# Shaping a nanobody against a SiaC family protein

The target is a SiaC family regulatory phosphoprotein domain-containing protein from Cytophagales.

Target sequence: MLRPLHLERKPDTPAVKFDLNGTLSVAGRSLPENAESFYKPLIDWVDRYADTAEPAVTVLTIELEYFNSSSVKQILMILLKLEELHRKEGKEVQVIWSYNQDDELMEMKGREMESLIDLPFSMQAYSL

Starting nanobody, numbered sequentially: QVQLVESGGGLVQAGDSLRVSCAGSGFTFLLYLMGWFRQAPGKEREFVASILPAGTAYYADSVRGRFTISRDNAESMMYLQMNSLKPEDTAVYYCAAIRIGRKINVTGGGFDYWGQGTQVTVSS

In silico complex, binder last:
């Protein structure tokens, strides 16, 4: 039985809150020493969720202050699993990419992710 | 048809707390940015607070630290907990919603849907 996945935020790894009601979030900084190891449980969770999801709508919020290059592939794999869910009849996925309004690089990274997948992105700029 | 119905307004004394609620119907609540605005007599409607689907909240400077916005996506409800109320908080409070699109303006006036409002009166 799939259960919610909650990981607390640490200095170099993000907070994760994946709930069965369709509310998913990743927030903080992503600088894991081994990105594959950190993200494997998240990717496995999303794969099972996409297979068995009961809610019609899923919203993933990504609010990363920073993520290193090794995290890029892992984040993309999460998005690709949600793209599979988005294509199912009666299912919809929305991504919210939240970034500091002064961080042009993080904005560009969000646009790049959007260009690589077929999911609707909402770009949300915040101020500190 | 998108419908937003506020409730919970009333008359309270300065320093009191009050919780207002907004019930949404006719739309998929999880796909919407939800917000509270207020309008005092003779003034323009102003932003109070907004909340994204995952719960990230934004506040006007005048209410930060005193007001807390929340949402219950399963019940399609949004709330505004107002603590340490002041006479200057007296206003009609409006629930507002906009479907999340390519860009999100969390503090702007671009909301598409509005409730009828609920009166909050804070006496000194």
């Amino acid at each position: 039985m799939l259960r919610p996945l909650h990981l607390e935020r640490k200095p170099d790894t993000p907070a994760v809150k994946f709930d069965l009601n369709g509310t998913l979030s990743v927030a903080g900084r992503s600088l894991p020493e081994n990105a594959e190891s950190f993200y494997k449980p998240l990717i496995d969770w999303v794969d099972r969720y996409a297979d068995t999801a009961e809610p019609a709508v899923t919203v993933l919020t990504i609010e990363l202050e920073y993520f290193n290059s090794s995290s890029v592939k892992q984040i993309l794999m999460i998005l690709l699993k949600l793209e599979e869910l988005h294509r199912k009849e009666g299912k919809e996925v929305q991504v919210i990419w939240s970034y500091n309004q002064d961080d042009e690089l993080m904005e560009m990274k969000g646009r790049e992710m959007e260009s690589l997948i077929d999911l609707p992105f909402s770009m949300q700029a915040y101020s500190l | 048809q998108v419908q937003l119905v506020e409730s919970g307004g009333g008359l309270v004394q300065a320093g009191d707390s009050l919780r207002v609620s907004c019930a949404g119907s006719g739309f998929t609540f999880l796909l919407y940015l939800m917000g509270w605005f207020r309008q005092a007599p003779g003034k323009e409607r102003e932003f109070v607070a907004s909340i994204l689907p995952a719960g990230t909240a934004y506040y006007a400077d005048s209410v930060r630290g005193r007001f807390t916005i929340s949402r219950d996506n399963a019940e399609s409800m949004m709330y505004l907990q107002m603590n340490s109320l002041k006479p200057e908080d007296t206003a009609v409070y409006y629930c507002a919603a906009i479907r999340i699109g390519r860009k999100i303006n969390v503090t702007g006036g671009g909301f598409d849907y509005w409730g009828q409002g609920t009166q909050v009166t804070v006496s000194s």

Every structure and binding outcome here is a computed prediction, with no experimental measurement behind it.

## The CDR loops and the target's strands

How does A54S/R99N alter the nanobody's interaction with the target?

Prediction: It leaves the interaction about the same, so the starting design remains the reference, our best so far. In CDR2, A54 only grazes target T23, S25 and T61, while serine settles against T61. In CDR3, R99N gives up a salt bridge to target E92, but binder I100 gains backbone hydrogen bonds to target S122 and Q124. The gains may offset the loss.

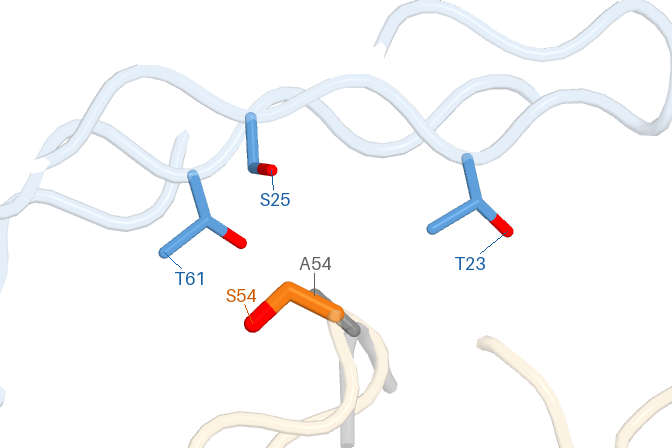
A54S beside target T23, S25 and T61, with the old side chain gray, the new one orange and target residues blue. The close-ups each come from a single predicted structure, whose polar contacts are dashed; only those that persist from model to model count as bonds in the text.

Does I100L/R102N push affinity up or down?

Prediction: Neither direction, it seems, and the reference stays. Leucine keeps isoleucine's contacts with target Q94 and I96 and adds S122, suggesting that this CDR3 position accepts either aliphatic shape. Binder residue 102 just brushes target S122 and M123 in both forms.

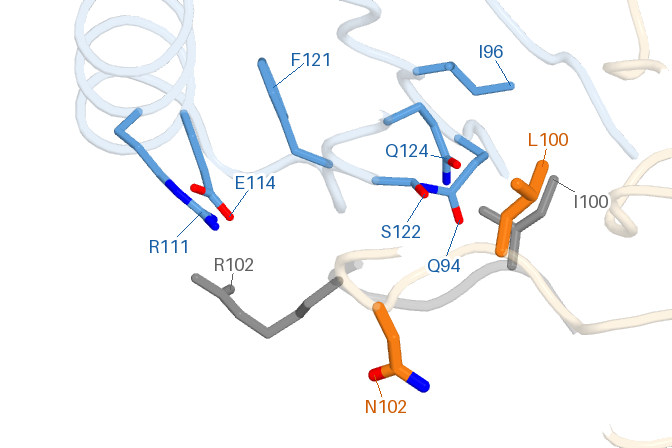
I100L/R102N with nearby target residues, including Q94, I96 and S122.

What is the impact of L31N/K103R on binding?

Prediction: Negative, most likely, so neither swap is kept. L31 in CDR1 rests against target V57, E92 and Q94, whereas binder K103 hardly reaches target M123. The variant cannot be placed reliably, leaving its contacts unknown. A polar asparagine may cover V57 poorly, though the two swaps cannot be separated.

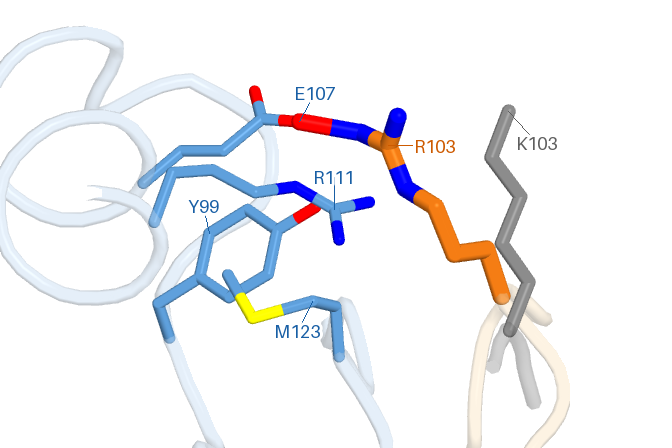
K103R near target Y99, E107, R111 and M123.

How does A54N/T107G change the interaction?

Prediction: The interaction is enhanced, and this variant becomes the reference. Where alanine made only glancing contact, N54 hydrogen-bonds to target S25 and lies against T61. A longer, polar side chain plausibly suits these hydroxyl-bearing neighbors. Binder residue 107 has no lasting contact before or after, but glycine could contribute through loop shape.

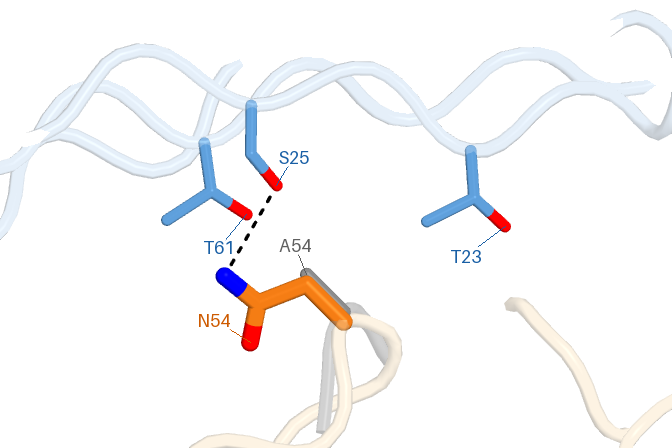
A54N beside target T23, S25 and T61.

## Around target I96 and Q124

Which way does L52F/N105I move affinity?

Prediction: Sharply down, and the reference holds. Binder L52 only skims target I96, and binder N105 makes no persistent contact. The variant has no dependable bound model, and those sparse contacts explain neither the drop nor which swap causes it.

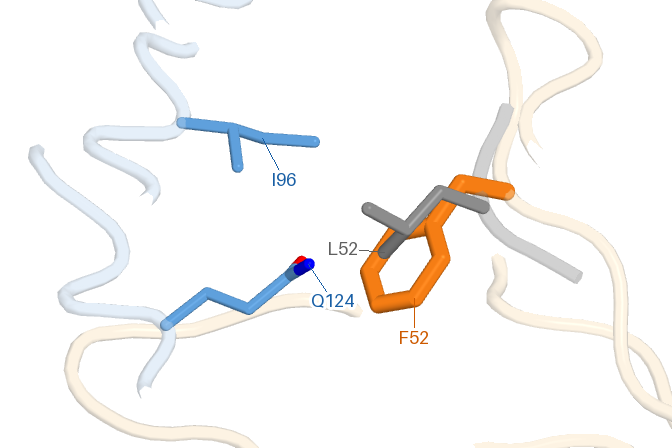
L52F beside target I96 and Q124.

What effect does L33F/I104Y have on binding?

Prediction: Positive, most likely, and both swaps carry forward. In CDR1, L33 has no stable contact, but the larger phenylalanine reaches target I96 and Q124. In CDR3, I104 sat against target I96, S122 and Q124 and shared a backbone hydrogen bond with M123; tyrosine merely brushes Q124.

Elsewhere, binder N54, Y58 and I100 gain packing against target S25, Y126 and V59, respectively. Binder R102 loses its salt bridge to target E114 and backbone bond to M123, but also escapes the like charge of R111. Broader packing across the strands may outweigh what CDR3 gives up.

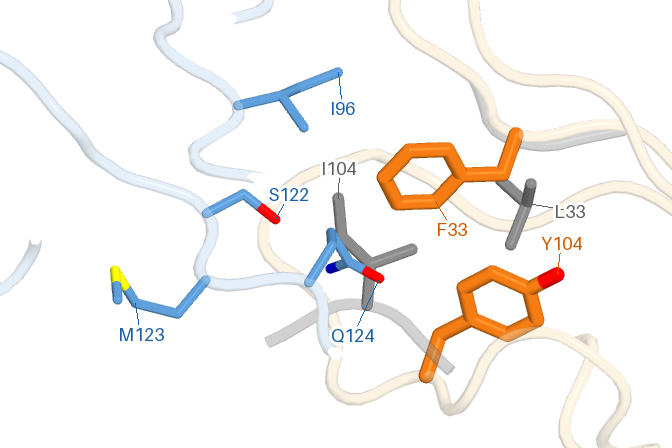
L33F/I104Y with target I96, S122, M123 and Q124.

## The flanks of the binding surface

What does L30F/Y58W do to the interaction?

Prediction: The interaction is greatly diminished, and both swaps are dropped. In the reference, binder L30 nestles against target G22, V57 and V59, while binder Y58 hydrogen-bonds to target E63 and leans on Y126. Either bulkier replacement might crowd its site, but no trustworthy pose is available to check.

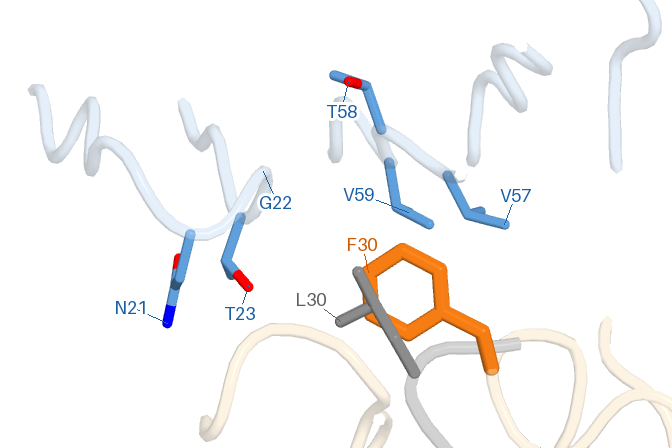
L30F among target residues including G22, V57 and V59.

Does F33I/T56Y raise or lower affinity?

Prediction: It lowers it steeply, so the reference stands. The variant, whose placement is uncertain, removes the binder ring that meets target I96 and Q124. It also puts a large ring where binder T56 lightly touches target E63. Lost reach, added crowding or both could be responsible.

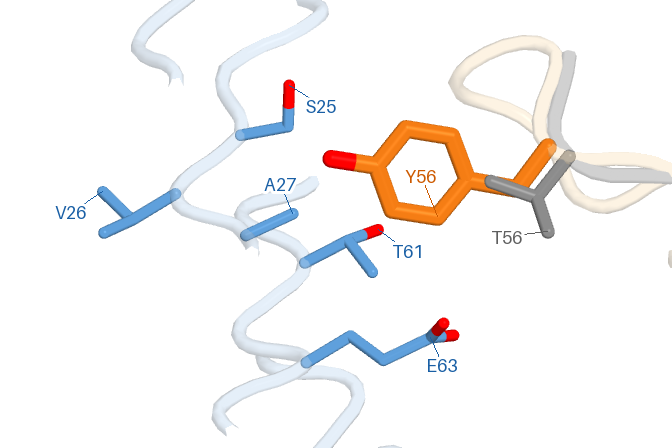
T56Y near target S25, T61 and E63.

How does R99N/Y104F affect binding?

Prediction: Negatively, most likely, and the variant is set aside. F104 sits more firmly against target Q124 than tyrosine does, and binder I100 gains a backbone hydrogen bond to target S122, but the salt bridge from binder R99 to target E92 disappears. Since R99N was tolerated alongside A54S, either the bridge matters more in this setting or losing the tyrosine hydroxyl has a cost.

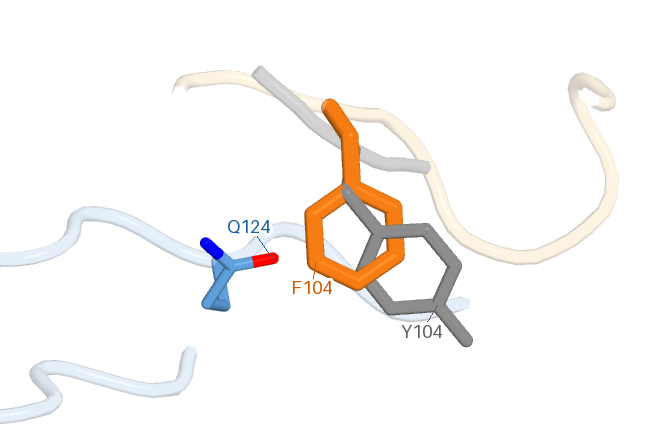
Y104F beside target Q124.

## CDR2 and its neighbors

How does L52F/Y58F alter the interaction?

Prediction: The interaction is greatly enhanced, giving a new reference. Binder L52 only grazed target T61, whereas phenylalanine spreads across I96, S98 and Q124. F58 keeps its contact with target Y126 but lacks the hydroxyl that bonded to E63. Binder N54 and T56 now hydrogen-bond to that glutamate instead, with T56 also pressing against it.

Fuller packing with E63 still satisfied is a plausible explanation. L52F fared badly with N105I in an earlier reference, so the accompanying swap or the surrounding residues evidently matter.

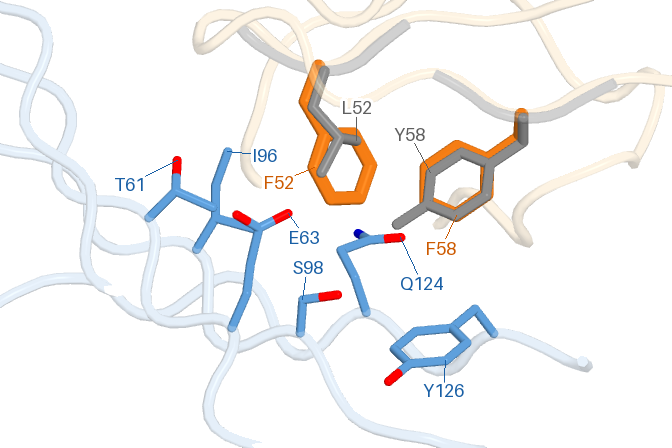
L52F/Y58F with target T61, E63, I96, S98, Q124 and Y126.

Does L30R/P53T send affinity up or down?

Prediction: Far down, and the reference is unchanged. Binder L30 covers target G22, V57 and V59, and binder P53 meets target V59 and I96. No convincing complex emerges for the variant. Charged and polar replacements probably suit this greasy patch poorly, and losing proline may loosen CDR2.

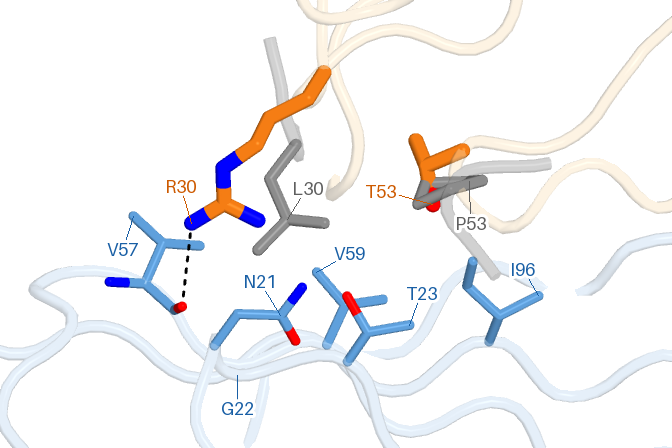
L30R/P53T near target G22, V57, V59 and I96.

## Around target E92 and Q94

What is the impact of R99L/Y104W?

Prediction: Strongly negative, most likely, so neither swap stays. Leucine cannot reproduce arginine's salt bridge to target E92, and tryptophan adds bulk where tyrosine only skims target Q124. With the bound arrangement unresolved, either could be at fault.

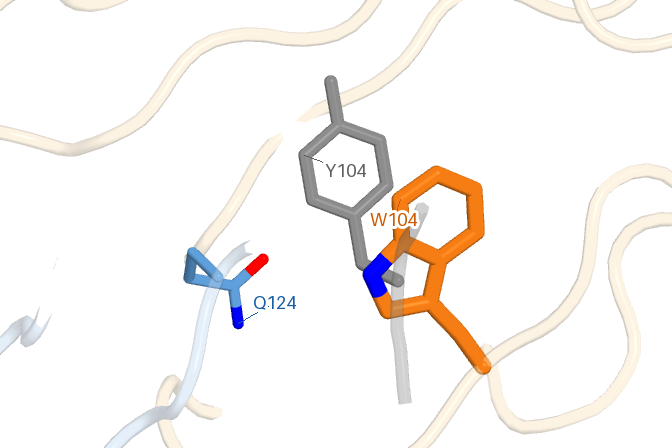
Y104W beside target Q124.

How does T56R/I100Q change the interaction?

Prediction: The interaction is much diminished, and the reference remains. Binder T56 hydrogen-bonds to target E63, while binder I100 lies against target V59, Q94 and I96. The new contacts cannot be assigned reliably. Arginine may be too long despite its complementary charge, and glutamine brings a polar amide to a largely hydrophobic spot.

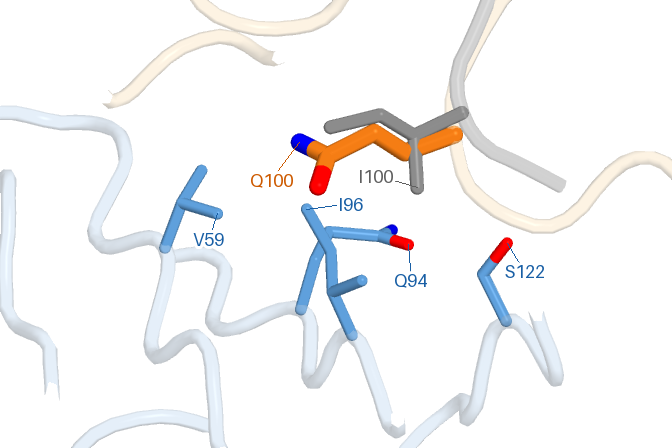
I100Q among target V59, Q94, I96 and S122.

Which way does L31H/V106S push affinity?

Prediction: Down by a wide margin, and the variant is discarded. In the reference, binder L31 contacts target V57 and E92, and binder V106 just reaches target Q124 and A125. The variant's pose is uncertain. As with L31N, a more polar residue may spoil the packing, though neither swap is tested alone.

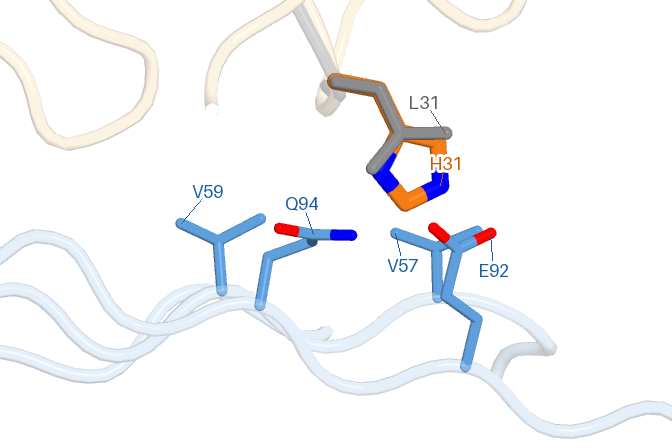
L31H, laid onto the reference's pose, near target V57, V59, E92 and Q94.

What effect does F52Q/G101Q have on binding?

Prediction: Strongly negative, most likely, so the reference is retained. Phenylalanine's close fit against target I96, S98 and Q124 gives way to faint contacts with those residues, T61 and E63. Binder G101 only brushed target S122, while glutamine rests against and hydrogen-bonds to target Q94. Binder I100 also gains a backbone bond to target S122. These additions apparently cannot replace the ring's packing.

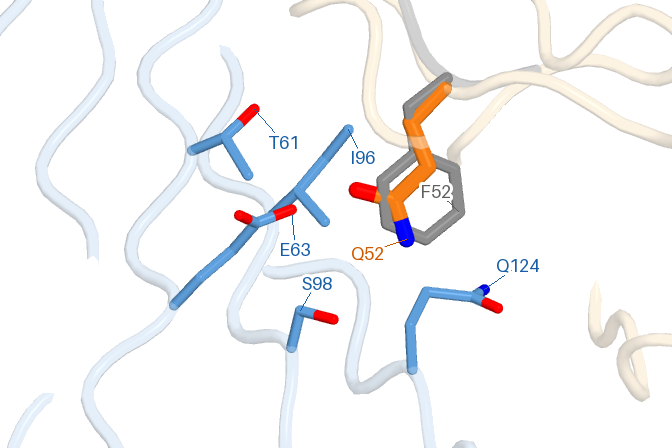
F52Q with target T61, E63, I96, S98 and Q124.

## The whole interface

The best design carries L33F/L52F/A54N/Y58F/I104Y/T107G and is predicted to bind far better than the start, with a confidently modelled interface.

Final sequence: QVQLVESGGGLVQAGDSLRVSCAGSGFTFLLYFMGWFRQAPGKEREFVASIFPNGTAFYADSVRGRFTISRDNAESMMYLQMNSLKPEDTAVYYCAAIRIGRKYNVGGGGFDYWGQGTQVTVSS

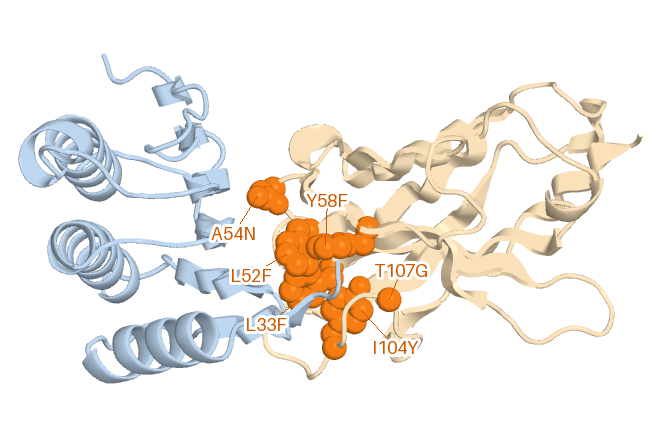
The final complex, with the target pale blue, the binder pale orange and side chains that differ from the start as orange spheres.

The predictions favor broad hydrophobic coverage of the target's strands. That means aromatic rings at binder positions 33 and 52 over target I96 and Q124, and another at 58 against target Y126. Beside them, nonpolar binder residues L30, L31, P53 and I100 cover the patch around target V57, V59 and I96; leucine also appears tolerated at 100.

They also favor matched polar partners: compact hydrogen-bonding side chains at binder 54 and 56 for target E63 and, less certainly, arginine at 99 for target E92.

They disfavor variants that put polar residues on the hydrophobic patch, remove the rings at binder 33 or 52, or add bulk at 30, 56 or 58. Because the swaps come in pairs, each of these single-position preferences remains an inference.